The surface this nanobody covers is built from parts of helices, strands and the loops between them, with nonpolar and charged side chains lying close together. It belongs to a D-Ala-D-Ala carboxypeptidase family metallohydrolase from Rhodoferax.

Target sequence: MQLSSHFELNELIVSELAARRGIANDPTPEVIDNLRRLCQSVLEPLRVKLGRPVVITSGYRCAALNSAVGGSPTSHHVLGRAADVLVPGLAPLLVCQTAQQMKLPCVQIIHEFGRWAHLSVGQPGTVPELLTASLAAGKTVYTRGLCHV

Starting nanobody: QVQLQESGGGLVQAGGSLRLSCAASGGIFSIIAVGWFRQAPGKEREFVAASVWSSGSTYYADSVRGRFTISRDNAKNTVYLEMNSLKPEDTAVYYCAALTYGGGDLLVAEDYGFWGQGTQVTVSS

Co-folded model of the target and the binder:
Amino acid sequence: MQLSSHFELNELIVSELAARRGIANDPTPEVIDNLRRLCQSVLEPLRVKLGRPVVITSGYRCAALNSAVGGSPTSHHVLGRAADVLVPGLAPLLVCQTAQQMKLPCVQIIHEFGRWAHLSVGQPGTVPELLTASLAAGKTVYTRGLCHV
Amino acid sequence: QVQLQESGGGLVQAGGSLRLSCAASGGIFSIIAVGWFRQAPGKEREFVAASVWSSGSTYYADSVRGRFTISRDNAKNTVYLEMNSLKPEDTAVYYCAALTYGGGDLLVAEDYGFWGQGTQVTVSS
């Protein structure tokens, strides 16, 4: 199922962990609509601006899968409103900064662990929360702003 | 799909050295950190050392600090544990594990989503 010109439903729902643990990561129609909005309003414009493929490392996570990966119970991934992405050849911080500078309709832009960009979709004109996730003394810490890690 | 394979275990005399390897493949872009854990017969799995993938920062259990060194070869996506001044108390099955999405605590085995099969290290007196 195509969600947009360059993004299919499968790449937004596939999970190696779900497969290994027998977790059914099946989106509802409402989640699919959210994923479509995410792709059309955030991921496609970002892809155009960067001129490079945007790779989905994690998209929709059902409640069981989200718990299994240690995600927050309030994670936007549980709603189909977020994706963790990387762009081959570009630093994740640059991807986050580009999304911010383009004023994409994101609720959150998070630079996670120096490894990927977390982007969640909201209404047009939303001012995003900007965060950096890192490990401090072996524990996950969130810092305001888009920072190096 | 993150896959981890340990190698380098074996039998060594007390005071000796071994180097363990953990080769990562598959969904390596999701890896935040790689940790080493060990489990002796009749004991719970315990943290040994970890390396943060992006920064290269390292963490060690007090029992191995100064004796063990964790390192990584980015070109090979392989994490090493150099074990020096080995003691009989270091005898265990050693596991490598990957901390992925969502993060967590490097010291907590339950926070790691992907595990190798383990490699036996036996230190004779």

Residues are numbered sequentially along each chain, not by an antibody scheme. Every structure and every effect on binding here is computed, not measured. Each variant is compared with the parent sequence, the best design up to that point. The starting nanobody has no reliable pose on the target, so its residues have no assignable contacts.

The first variant combines I32W in the binder's CDR1 with L106T in CDR3, neither site having a known partner. Predicted affinity turns out lower. The pose stays uncertain, and the cost cannot be divided between the bulkier aromatic and the smaller polar residue.

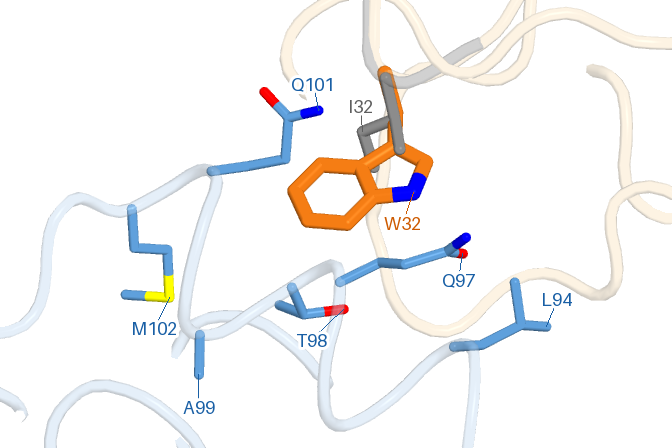
I32W with target L94, Q97, T98, A99, Q101 and M102, the old binder laid onto the new pose; close-ups show old side chains in gray, new ones in orange and target residues in blue. The close-ups each come from a single predicted structure, whose polar contacts are dashed; the text follows the consensus of the predictions, so the two can differ.

F114L exchanges an aromatic ring at the end of the binder's CDR3 for a branched aliphatic group. The modelled complex binds less tightly than the parent's. It has no dependable pose from which to read a reason.

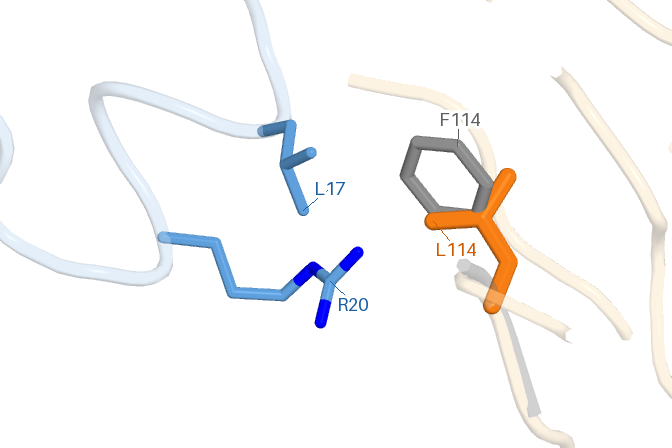
F114L with target L17 and R20.

I32H puts a polar ring in place of the CDR1 isoleucine. Computed binding falls below that of the parent sequence. The binder remains unplaced, so contacts offer no explanation.

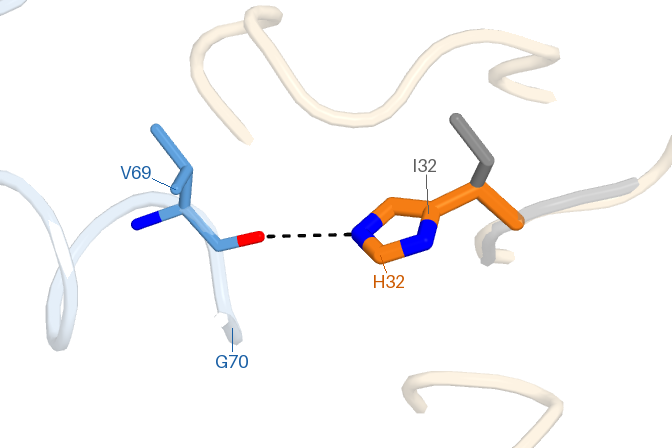
I32H with target V69 and G70, the old binder laid onto the new pose.

Y59I in CDR2 and F114V in CDR3 each trade an aromatic residue for a beta-branched one. Put simply, the pair is predicted to make the binder stick less tightly. No firm pose emerges, and either replacement could be responsible.

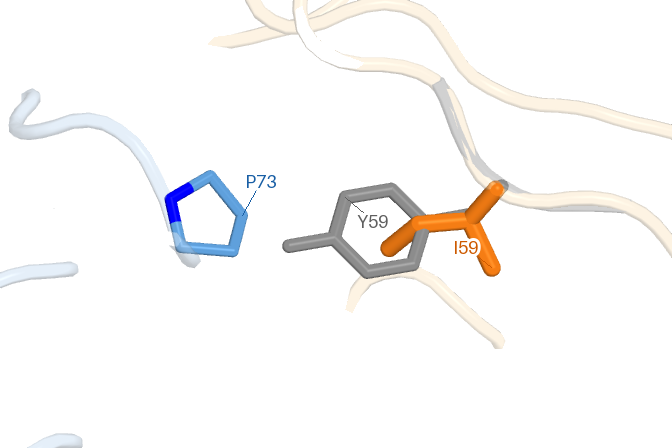
Y59I with target P73, the old binder laid onto the new pose.

F29V shrinks a CDR1 side chain, while F114Y adds a hydroxyl in CDR3. Expected affinity comes out lower, again without a trustworthy pose. All three variants that alter binder F114 fare worse, though only F114L tests that position alone.

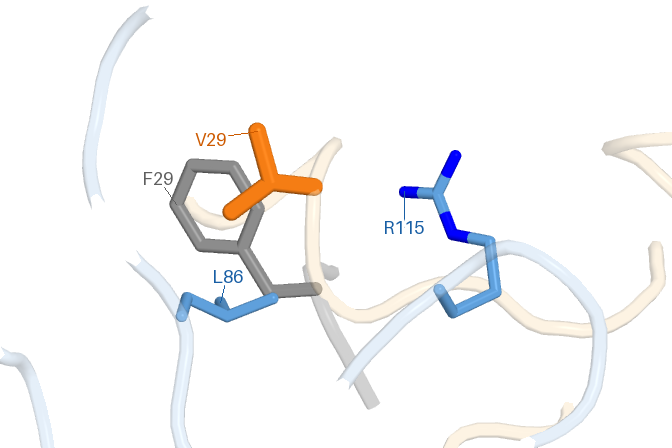
F29V with target L86 and R115.

S54I replaces a small polar CDR2 residue with a larger hydrophobic one. This complex is predicted to be weaker than the parent's. Its geometry is too uncertain to show why.

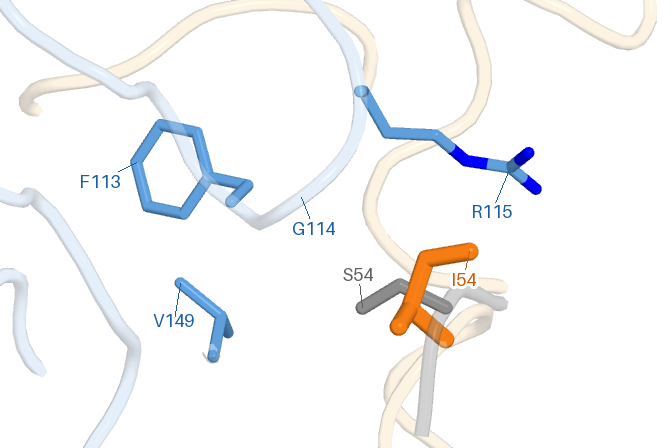
S54I with target F113, G114, R115 and V149.

I32F and V52Y bring aromatic rings into CDR1 and CDR2 together. The prediction places this variant below the parent sequence. The extra bulk yields no settled pose, and the two effects cannot be separated.

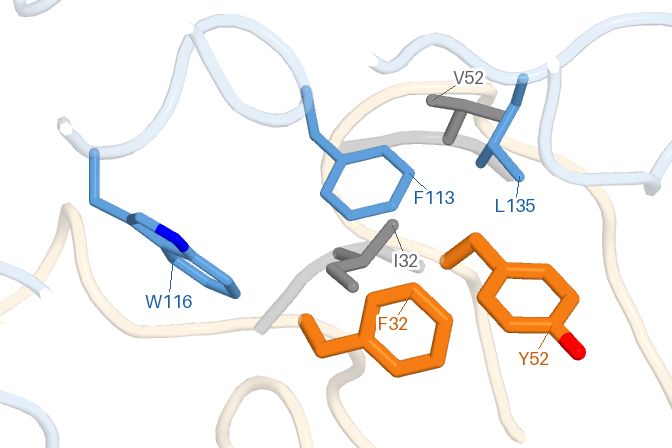
I32F and V52Y with target F113, W116 and L135.

I32R gives the same CDR1 position a long, positively charged side chain. The binder is expected to hold the target less tightly and still lacks a reliable pose. Like histidine, arginine is less hydrophobic than isoleucine, which may matter here.

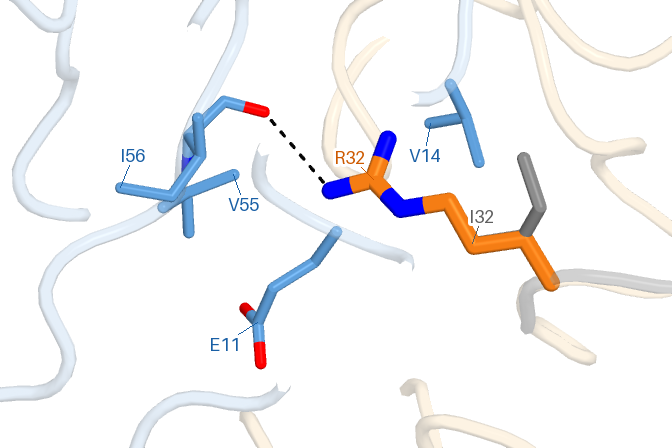
I32R with target E11, V14, V55 and I56, the old binder laid onto the new pose.

F29E introduces a negative charge in CDR1, alongside the aromatic replacement L106Y in CDR3. Computed affinity is lower. With the pose unresolved, neither can be singled out.

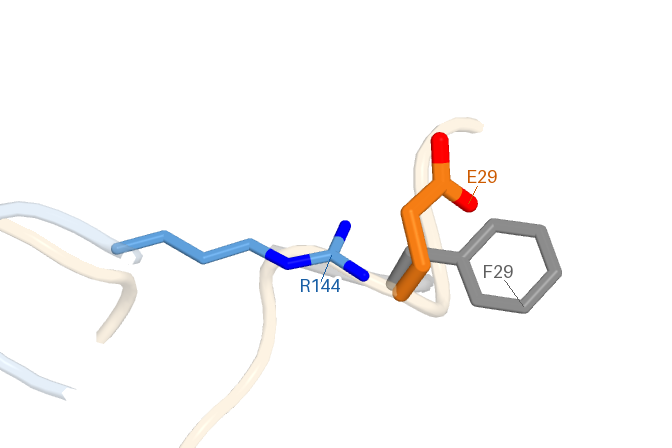
F29E with target R144, the old binder laid onto the new pose.

L99F enlarges a hydrophobic residue at the start of CDR3, where the leucine has no assignable contact. The complex is predicted to bind far more tightly than the parent's, and L99F is carried forward. The binder now takes a defined pose, with F99 just grazing target L135. So light a contact hardly explains so large a gain; the ring may also support CDR3 in a shape that suits the target.

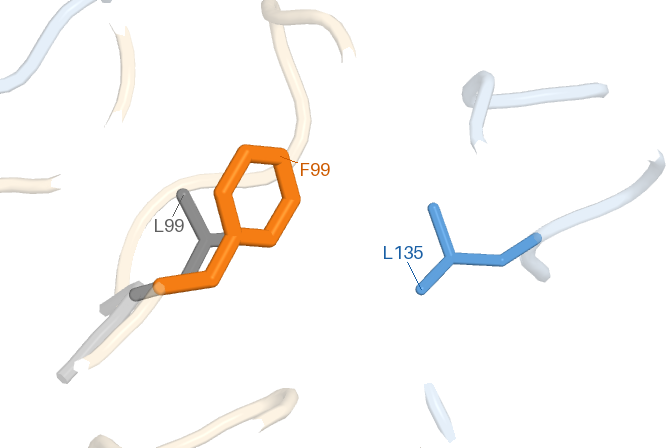
L99F with target L135.

G104S adds a side chain to a CDR3 glycine that lies lightly against target G138, K139 and T140. Predicted binding rises above the parent's, and this replacement joins L99F in the parent sequence. The backbone of S104 hydrogen bonds to the backbone of target T140. Binder Y101 gains contact with target W116, and binder D105 trades its packing against target K139 for a salt bridge, while binder S54 loses a hydrogen bond to the target G114 backbone. Serine is less flexible than glycine and probably helps hold the loop alongside the target strand.

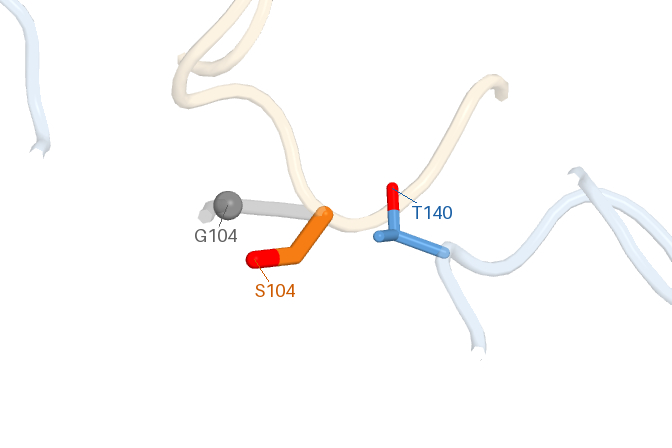
G104S with target T140.

F99Y adds a hydroxyl to the ring that, in the current parent, rests against target L135. In the model, this makes the binder stick far less tightly, and the defined pose is lost. A likely reason is that the hydroxyl finds no room or hydrogen-bonding partner in a close, nonpolar setting.

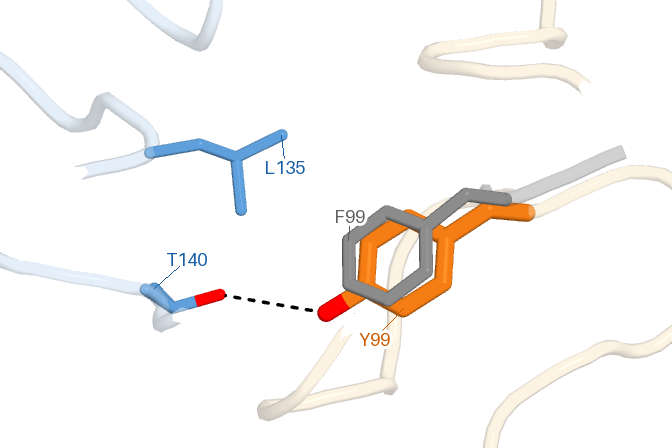
F99Y with target L135 and T140.

G102L alters a CDR3 glycine that only brushes target V69 and G70. Predicted affinity turns out lower. L102 does settle against target V69, and binder Q1 gains contact with target E16, but binder Y101 loses its contact with target G71. The leucine may disturb its neighbour or restrict a bend that glycine allows, outweighing the added hydrophobic contact.

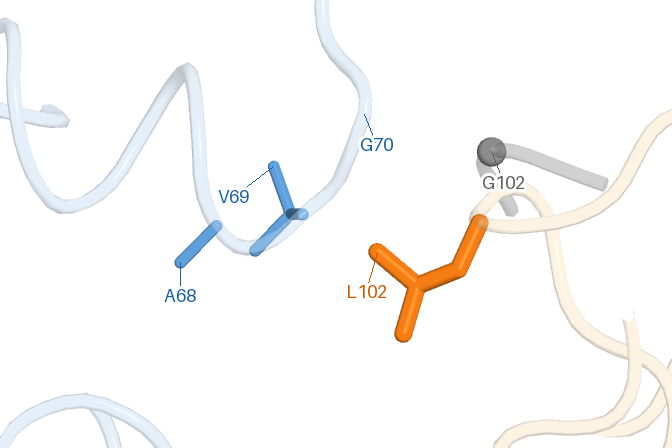
G102L with target A68, V69 and G70.

Y59F removes the hydroxyl from a CDR2 tyrosine that lies against target A137 and G138 and hydrogen bonds to the G138 backbone. The modelled complex binds far less tightly than the parent's, and its pose is no longer dependable. Since the ring is retained, the hydroxyl's bond is probably an important anchor on this target loop.

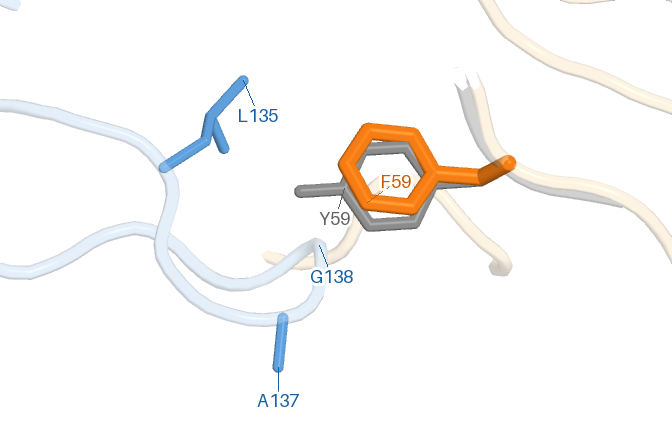
Y59F with target L135, A137 and G138, the variant laid onto the earlier design's pose.

S55G changes a CDR2 serine that skims target V149, and L107K changes a CDR3 leucine with no consistent target contact. The pair is computed to bind better than the parent sequence, and both are carried forward. G55 still only skims V149, and K107 finds no steady partner. Binder D105 regains its packing against target K139, while binder S54 loses a hydrogen bond to the target F113 backbone. These contacts do not clearly explain the gain. Glycine may ease the CDR2 turn, or lysine may suit an exposed position, but neither is tested alone.

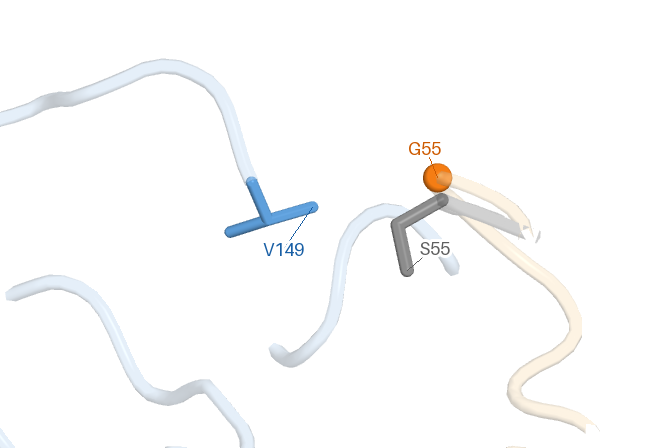
S55G with target V149.

G103E places a negative side chain on a CDR3 glycine whose backbone hydrogen bonds to target T140. The binder is predicted to stick far less tightly. E103 makes only glancing contacts with target G70, G71, S72, T140 and Y142, and the bond to T140 passes to binder G102. Binder S54 and binder G113 gain hydrogen bonds to target F113 and R20, respectively, but binder Q1 loses its hold on target R20, and binder F99 loses its packing against target L135. The glutamate seems not to fit, shifting the loop and the contacts that depend on it.

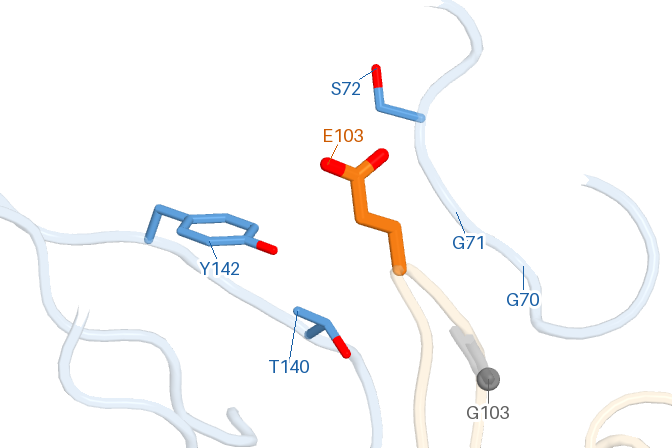
G103E with target G70, G71, S72, T140 and Y142, the old binder laid onto the new pose.

I32L is paired with G102L. In the parent, I32 nestles against target F113, W116 and L135, while G102 lightly meets target V69 and G70. Expected affinity drops sharply, and no reliable pose remains. G102L alone cost less in an earlier parent, so the branching of isoleucine may matter in this hydrophobic patch, but I32L is not tested by itself.

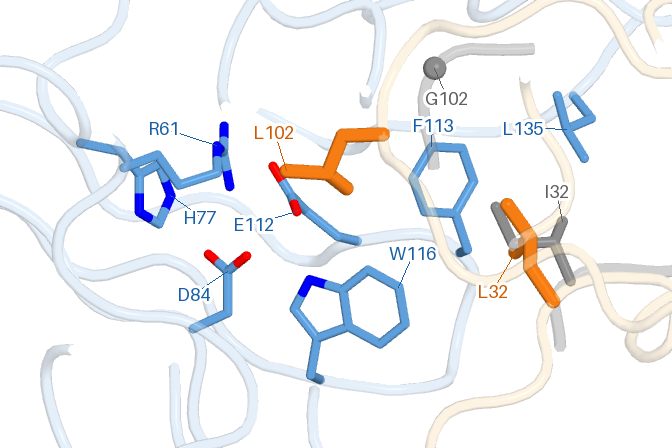
I32L and G102L with target R61, H77, D84, E112, F113, W116 and L135.

D105E lengthens the acidic CDR3 residue that both lies against target K139 and forms a salt bridge with it. The complex is predicted to bind about as tightly as the parent's, and the parent sequence is kept. E105 retains the packing but not the salt bridge, suggesting that this charge pair contributes little or that its loss is offset.

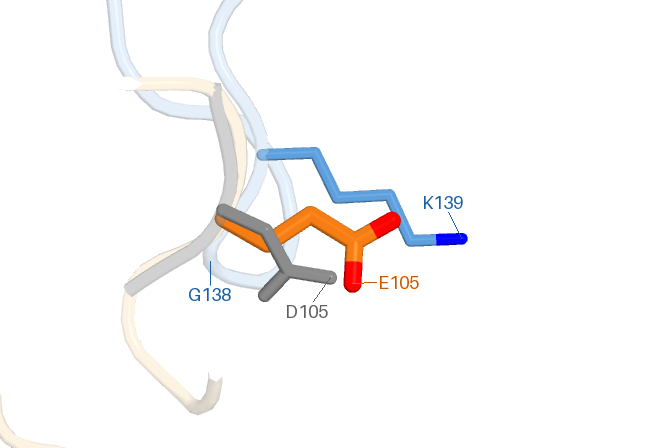
D105E with target G138 and K139.

The best design overall carries S55G, L99F, G104S and L107K. It has a confidently modelled interface and is predicted to bind far better than the starting nanobody.

Final sequence: QVQLQESGGGLVQAGGSLRLSCAASGGIFSIIAVGWFRQAPGKEREFVAASVWSGGSTYYADSVRGRFTISRDNAKNTVYLEMNSLKPEDTAVYYCAAFTYGGSDLKVAEDYGFWGQGTQVTVSS

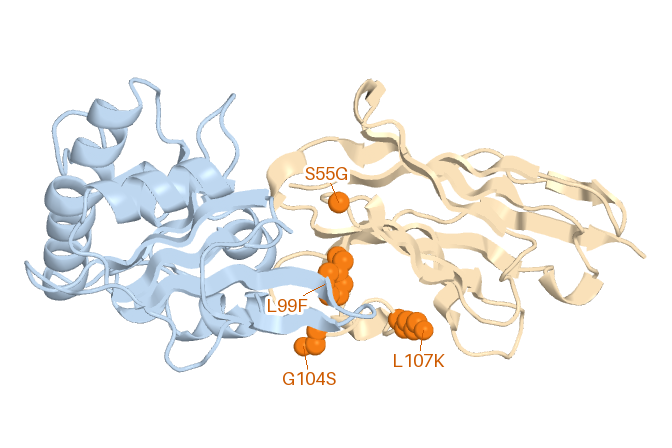
The whole final complex, with the target in pale blue, the binder in pale orange and the side chains that differ from the start as orange spheres.

Against this target, the predictions favor a well-fitted hydrophobic core around target L135, which is met by binder I32, V52, F99 and L106. Position 99 does best with phenylalanine, far ahead of both leucine and tyrosine. Isoleucine is the supported choice at 32, where it also reaches target F113 and W116; every variant replacing it fares worse, although several carry a second replacement.

Beside that core, the predictions favor hydrogen bonds along target G138 to T140. Binder position 59 needs its tyrosine hydroxyl for the G138 backbone, while the main chain of binder L106 bonds to G138 and that of G103 and S104 to T140. Serine is preferred to glycine at 104, and either aspartate or glutamate serves at 105, facing target K139.

Further contacts complete the modelled interface, though they are less directly tested. Binder Y101 lies against target V69, G71 and W116, binder F29 against target L86, and binder Q1 bonds to target E16 and R20. Target R115 hydrogen bonds to the backbones of binder I28 and I31 and supports binder W53. Binder G55 and K107 are favored only as a pair.

The changes to avoid, by these predictions, are a hydroxyl on binder ring 99, loss of the hydroxyl at 59, polar or charged residues at 32, and large side chains in place of the glycines at 102 and 103.